Biochemist: The site on the target, the MvaT DNA-binding domain-containing protein from Pseudomonadaceae, is helical and mixes leucines and methionines with charged side chains. How does a binder cover the greasy parts while accommodating the charges? Ours is a minibinder of 67 residues with two helices.

Target: MSRLAEYRKLEQQLASQMAELESMKNDSGLQKEIEFETKLRKLLSEYGRSLPDVISLLDPQAGRRKGKGVEPARATRRPREVKVYKHPETGETVETKGGNHRLLKQWKQKHGADKVETWRTK

Starting binder: GASRAELLRQLEELQRQISDLLARVKEEIKSGDGDDDDRDEIERLFEEHAKLMEKFSRVVEALRKRA

Co-folded model of the target and the binder:
């Protein structure tokens, strides 16, 4: 008896959640944002374009703001991984491409490699 | 950073999981004869439902914050 009453309470909560989710799905502002993002990603994929390509085409002045002179063309085919670790107690951060970093090695010795891996932010 | 589309998909999946869980609760109530195993299973399902509801609320909050 009380279990059936409890089940019916949860059933009413589900119906309320379904109504809320349906309201969000019918929110025209949210749907327009989702539609725009989806169509934009599809268009860029179809033409092999990226966000910087679009910016260069539509807003030539944005190239000046990006610090022209800039980034030398990076070899993006084989970038070294950049790993960023943050110590939760001291707030110290380690940014390393190879993992042979003295401070990171000390952390692994003190806390264990498994725990230090959980501190990775990137 | 999950996108709004991804957060909405997460809500739809959570809704499906909650709906399936309630169907299981309904079946356990209908088919159980009140022994200790049936009671423990129904209580486990209620606990799982509470966890899913909490997760659902967190995703809704994240979606509204981006809007």

Structural biologist: We can take it round by round, comparing each variant with the working design, the best so far. All structures and binding changes here come from computer prediction, not from the lab.

Biochemist: The first round makes V60M and L63F in the binder's second helix. Val60 and Leu63 both lie against the target's Met24.

Structural biologist: That is a predicted gain, and the pair enters the working design. Both keep Met24, while Met60 reaches the target's Glu20 and Phe63 its Leu30. The larger side chains probably cover more nonpolar surface, though their contributions can't be separated.

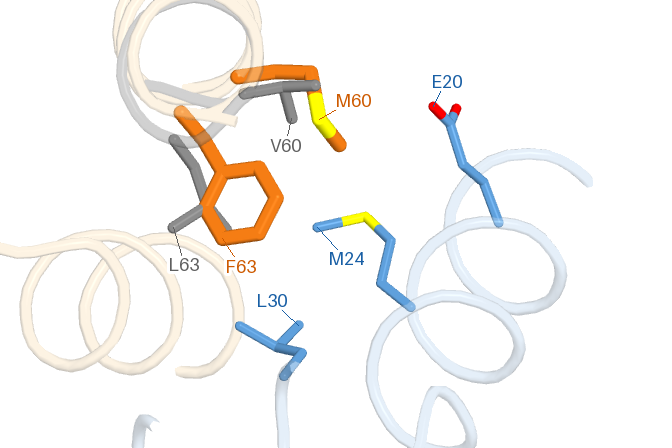
V60M and L63F beside target Glu20, Met24 and Leu30, with old side chains gray, new ones orange and target residues blue. Here and below, any dashes link polar atoms that lie close in one sampled model; the description keeps to bonds found in a majority of the models.

Biochemist: Next come L8H and L22I in the first helix. Leu8 touches the target's Leu21 and Lys25, and Leu22 its Tyr7, Leu10 and Leu14.

Structural biologist: They are expected to reduce affinity, so neither stays. Ile22 keeps the same partners, but His8 shifts to the target's Met24, Leu30 and Ile34, and binder Glu12 loses its salt bridge to Lys25. A polar ring may sit poorly among those greasy groups.

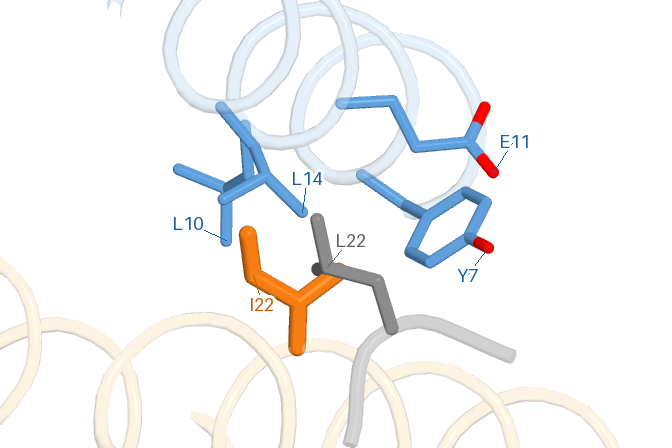
L22I with target Tyr7, Leu10, Glu11 and Leu14.

Biochemist: What about L22I with L11F? Binder Leu11 rests on the target's Leu21.

Structural biologist: A large predicted loss, and both are dropped. The model cannot place the binder reliably, leaving no contacts to interpret. Phenylalanine might crowd the interface, or isoleucine's branch near the backbone might fit badly.

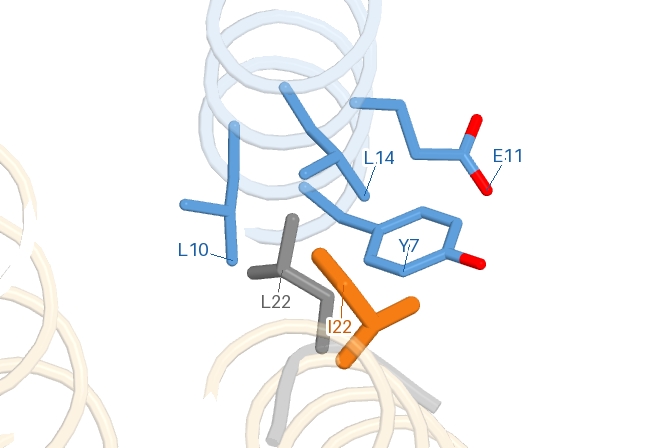
L22I shown among target Tyr7, Leu10, Glu11 and Leu14.

Biochemist: Now Q15L and I29L, also in the first helix. Gln15 meets the target's Met18 and Leu21, and Ile29 its Arg3.

Structural biologist: These are expected to enhance affinity and are carried forward. Leu15 keeps both partners and adds the target's Gln17, while Leu29 extends to its Leu4 and Tyr7. Replacing a polar amide between methionine and leucine plausibly helps, as may the wider reach at 29.

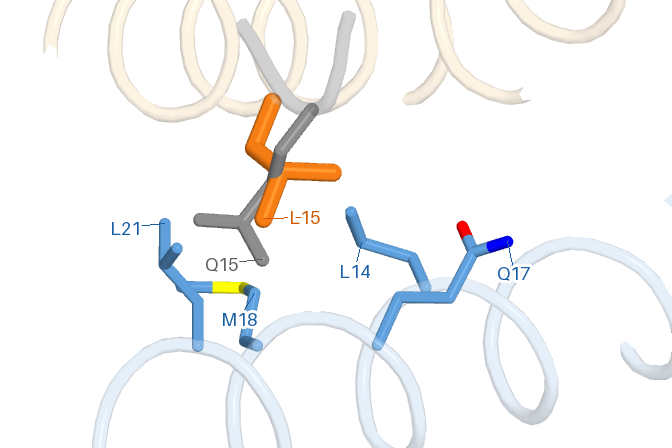
Q15L with target Leu14, Gln17, Met18 and Leu21.

Biochemist: And E12K with L22F? Glu12 touches the target's Leu21 and pairs with its Lys25, while Leu22 sits against Tyr7, Leu10 and Leu14.

Structural biologist: The pair is expected to reduce affinity sharply and is discarded. No dependable binding arrangement emerges. Lysine would face a like charge, and phenylalanine could overfill the leucine's space, but both explanations are conjecture.

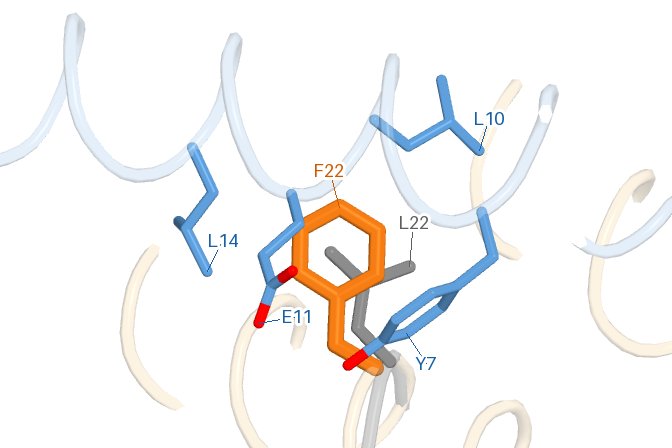
L22F laid onto the earlier design's pose, with target Tyr7, Leu10, Glu11 and Leu14.

Biochemist: In the second helix we have F56Y and R66A. Phe56 lies on the target's Gln17. Arg66 forms a salt bridge with its Glu37 but also sits near its Arg41.

Structural biologist: Predicted affinity is essentially unchanged, so the working design stands. Tyr56 still lies on Gln17, and Ala66 has no lasting contact. Removing an attraction and a repulsion together may roughly cancel.

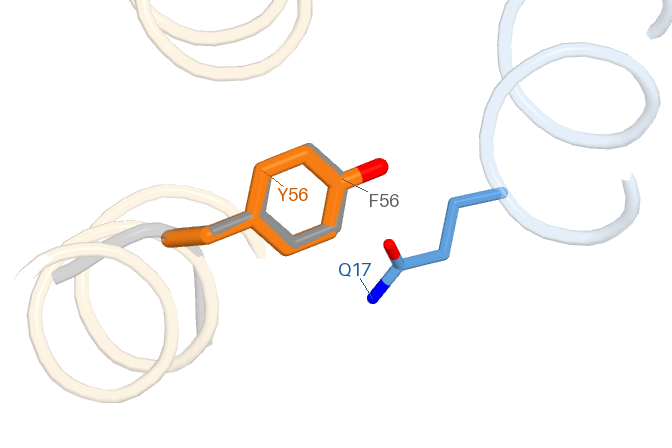
F56Y by target Gln17, with the old binder laid onto the new pose.

Biochemist: Then A2P and K26R. Ala2, in the binder's opening loop, only grazes the target's Arg41, and Lys26 rests on its Tyr7.

Structural biologist: Here we get a predicted gain, and both are kept. Pro2 and Arg26 have the same partners as before, so the contacts don't explain it. Arginine's flat, charged end can suit an aromatic ring, and proline may stiffen the loop.

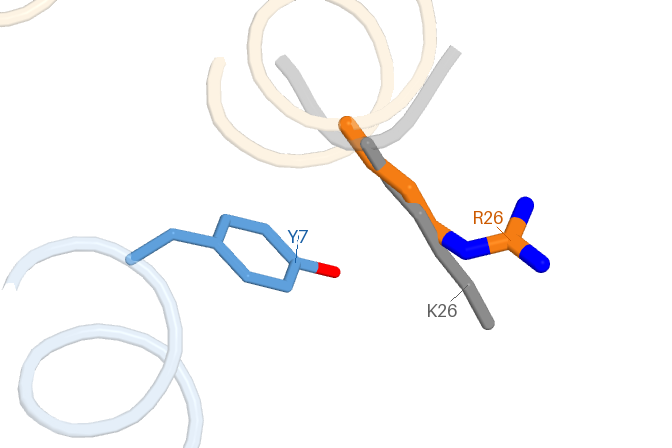
K26R next to target Tyr7.

Biochemist: What happens with R26D and K55E? Arg26 is on the target's Tyr7, while Lys55, in the second helix, has no regular partner on the target.

Structural biologist: A predicted loss, so we keep the basic residues. Asp26 still touches Tyr7 and Glu55 stays clear of the target, but binder Phe63 loses the target's Ile34, and binder Arg4 its backbone hydrogen bond to Glu37. A short acid may cover tyrosine less well, though the overall charge changes too.

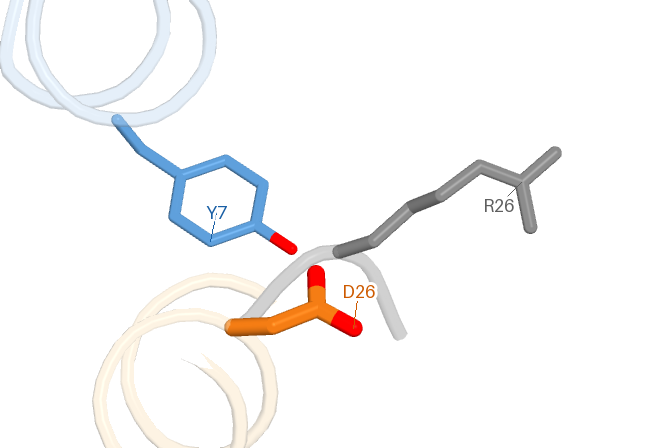
R26D next to target Tyr7.

Biochemist: The next round pairs L8F with H49N. Leu8 now contacts the target's Leu21, and His49, in the second helix, its Leu10.

Structural biologist: That brings a large predicted loss, and the pair is set aside. The binder's position becomes too uncertain to read. Asparagine offers less surface and is less favorable in helices, but this round alone cannot assign blame.

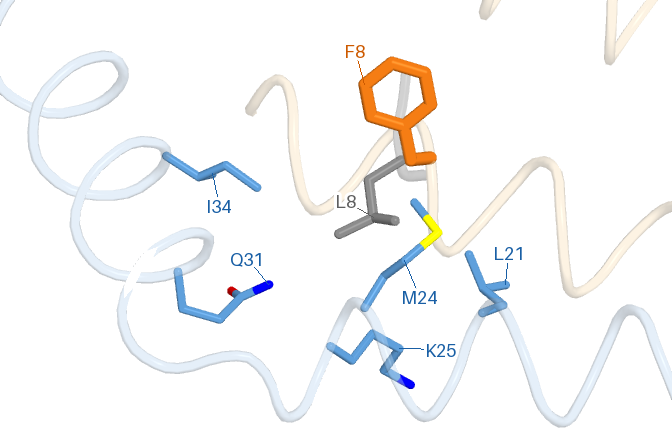
L8F laid onto the earlier design's pose, with target Leu21, Met24, Lys25, Gln31 and Ile34.

Biochemist: How about E12L and I42M? Glu12 touches the target's Leu21 and bridges to its Lys25. Ile42, in the second helix, lies against its Arg3.

Structural biologist: Affinity is expected to fall steeply, and neither is adopted. Leu12 and Met42 keep those neighbors, but the salt bridge is gone, and binder Phe63 leaves the target's Ile34. Both rounds that remove Glu12 fare badly, suggesting its charge matters, although each includes another edit.

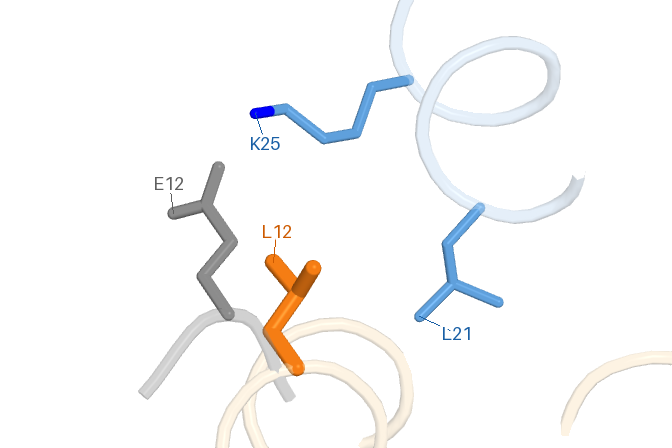
E12L with target Leu21 and Lys25.

Biochemist: Now S3Y and L15M. Ser3, in the loop, touches the target's Arg41, and Leu15 sits among its Leu14, Gln17, Met18 and Leu21.

Structural biologist: The result is a large predicted loss, leaving the working design as it is. Tyr3 stays on Arg41, but Met15 loses Leu21, as does binder Glu12. Leucine's branched tip may fill this spot better than methionine's flexible chain, or tyrosine may burden the loop.

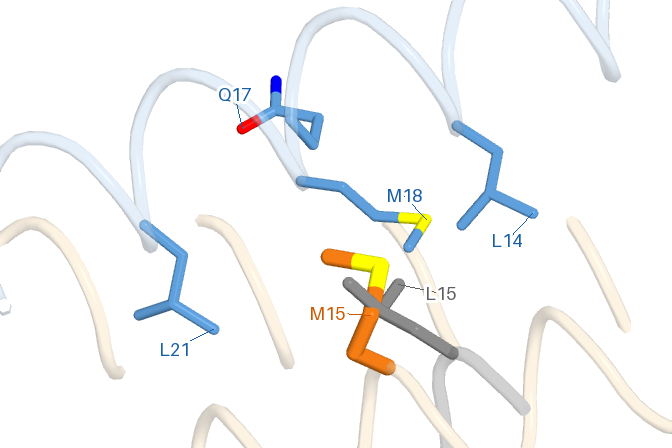
L15M with target Leu14, Gln17, Met18 and Leu21.

Biochemist: And L11A with R26V? Leu11 is against the target's Leu21, and Arg26 against its Tyr7.

Structural biologist: Together they are expected to reduce affinity greatly, so both are rejected. Ala11 and Val26 still touch the same residues, but smaller side chains presumably bury less of them. Binder Leu29 also loses the target's Arg3.

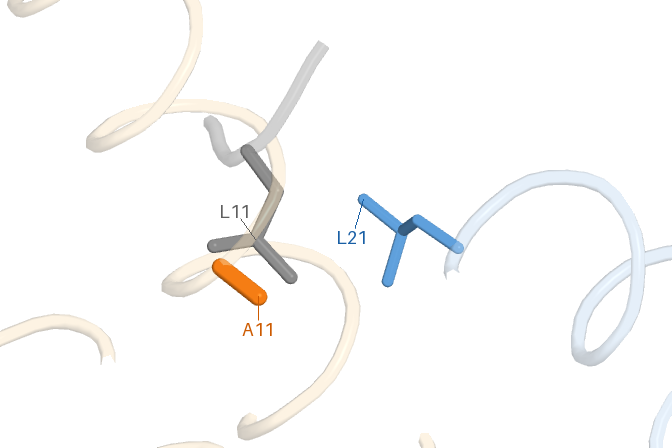
L11A beside target Leu21.

Biochemist: Next, R4L with L8F. Arg4, early in the first helix, has a salt bridge to the target's Glu33 and a backbone hydrogen bond to its Glu37. Leu8 touches its Leu21.

Structural biologist: This is a predicted gain, and both join the working design. Leu4 gives up the salt bridge, keeps the hydrogen bond and settles against the target's Ile34 and Glu37. Phe8 spans Leu21, Met24 and Lys25. The added nonpolar contact probably outweighs the lost ion pair. Phe8 is therefore tolerated here, which casts suspicion on H49N earlier, unless Phe8 needs Leu4.

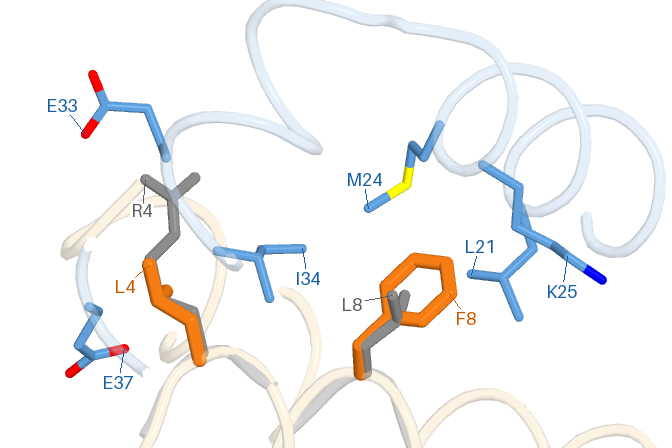
R4L and L8F with target Leu21, Met24, Lys25, Glu33, Ile34 and Glu37, the old binder laid onto the new pose.

Biochemist: What of L4Y and S19G? Leu4 rests on the target's Ile34 and Glu37, while Ser19, midway along the first helix, just brushes its Leu14.

Structural biologist: They are expected to reduce affinity and are not retained. Tyr4 and Gly19 keep the same contacts, including the backbone hydrogen bond at 4, so the cause isn't visible there. Glycine tends to destabilize helices, which is one possibility.

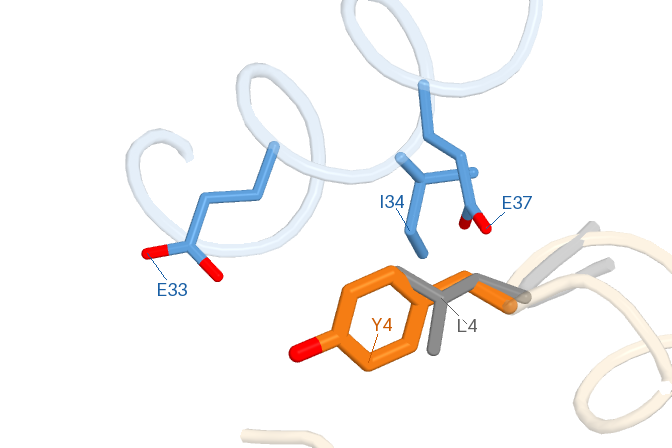
L4Y with target Glu33, Ile34 and Glu37.

Biochemist: Then L4H and H49V, with Leu4 again starting on the target's Ile34 and Glu37, and His49 on its Leu10.

Structural biologist: A predicted loss, so Leu4 and His49 stay. His4 adds a hydrogen bond to Glu37 but loses Ile34, and Val49 still touches Leu10. The polar bond may not repay the lost hydrophobic contact, and valine may suit the helix poorly.

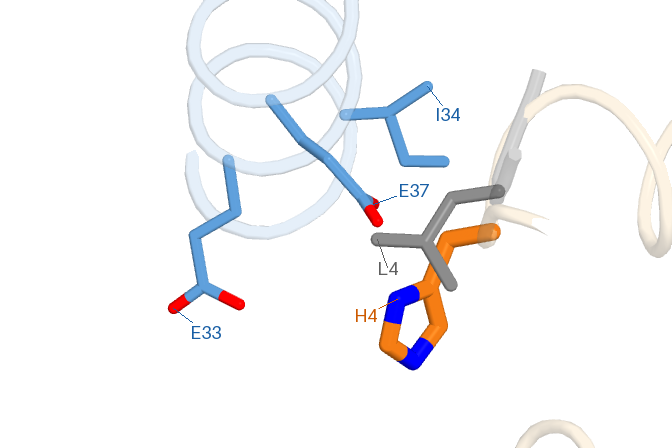
L4H with target Glu33, Ile34 and Glu37.

Biochemist: And L29K with F46L? Leu29 contacts the target's Arg3, Leu4 and Tyr7. Phe46, in the second helix, covers its Glu6, Tyr7 and Leu10.

Structural biologist: Expect reduced affinity, so the working design is unchanged. Lys29 only skims the target's Leu4, and Leu46 hardly reaches Arg3 and Leu10. Both lose Tyr7, which likely leaves this end of the site poorly covered.

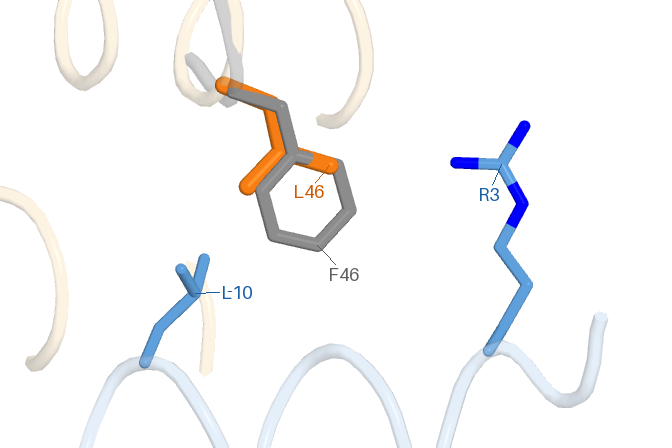
F46L with target Arg3 and Leu10, the old binder laid onto the new pose.

Biochemist: Which design comes out best overall?

Structural biologist: The one carrying A2P, R4L, L8F, Q15L, K26R, I29L, V60M and L63F. It shows a large predicted gain over the start, and its interface is modelled with confidence.

Final binder: GPSLAELFRQLEELLRQISDLLARVREELKSGDGDDDDRDEIERLFEEHAKLMEKFSRVMEAFRKRA

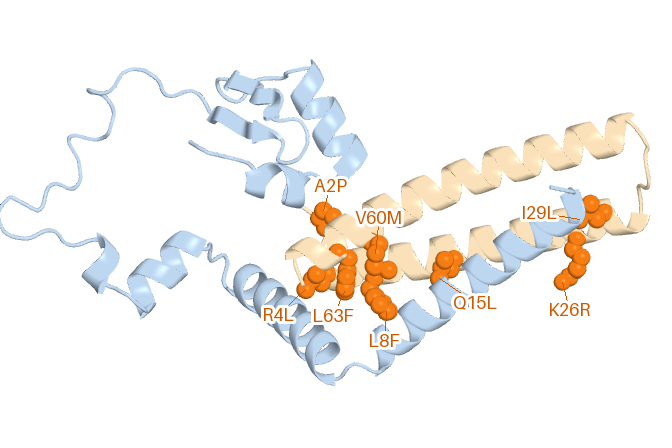
The final complex, with the target pale blue, the binder pale orange and side chains that differ from the start as orange spheres.

Biochemist: So what does this target want from a binder?

Structural biologist: The predictions favor a long hydrophobic face built from both helices, with the caveat that edits always came in pairs. At one end, binder Leu4 and Phe63 meet the target's Ile34, while Phe8, Met60 and Phe63 gather around its Met24. In the middle, leucines at binder positions 11 and 15 cover the target's Leu21. At the other end, binder Leu22, Leu29 and Phe46 enclose the target's Tyr7, with a long basic side chain at 26 against the ring and His49 on the neighboring Leu10.

Charge appears useful in specific places. The predictions favor keeping binder Glu12 opposite the target's Lys25, whereas the salt bridges from binder positions 4 and 66 look dispensable. They argue against polar replacements in the hydrophobic face, smaller side chains at 11, 26 or 46, and glycine within the helix. Bulk alone is no guide either: designs with phenylalanine at 8 and 63 advance, while those with it at 11 or 22 show large predicted losses.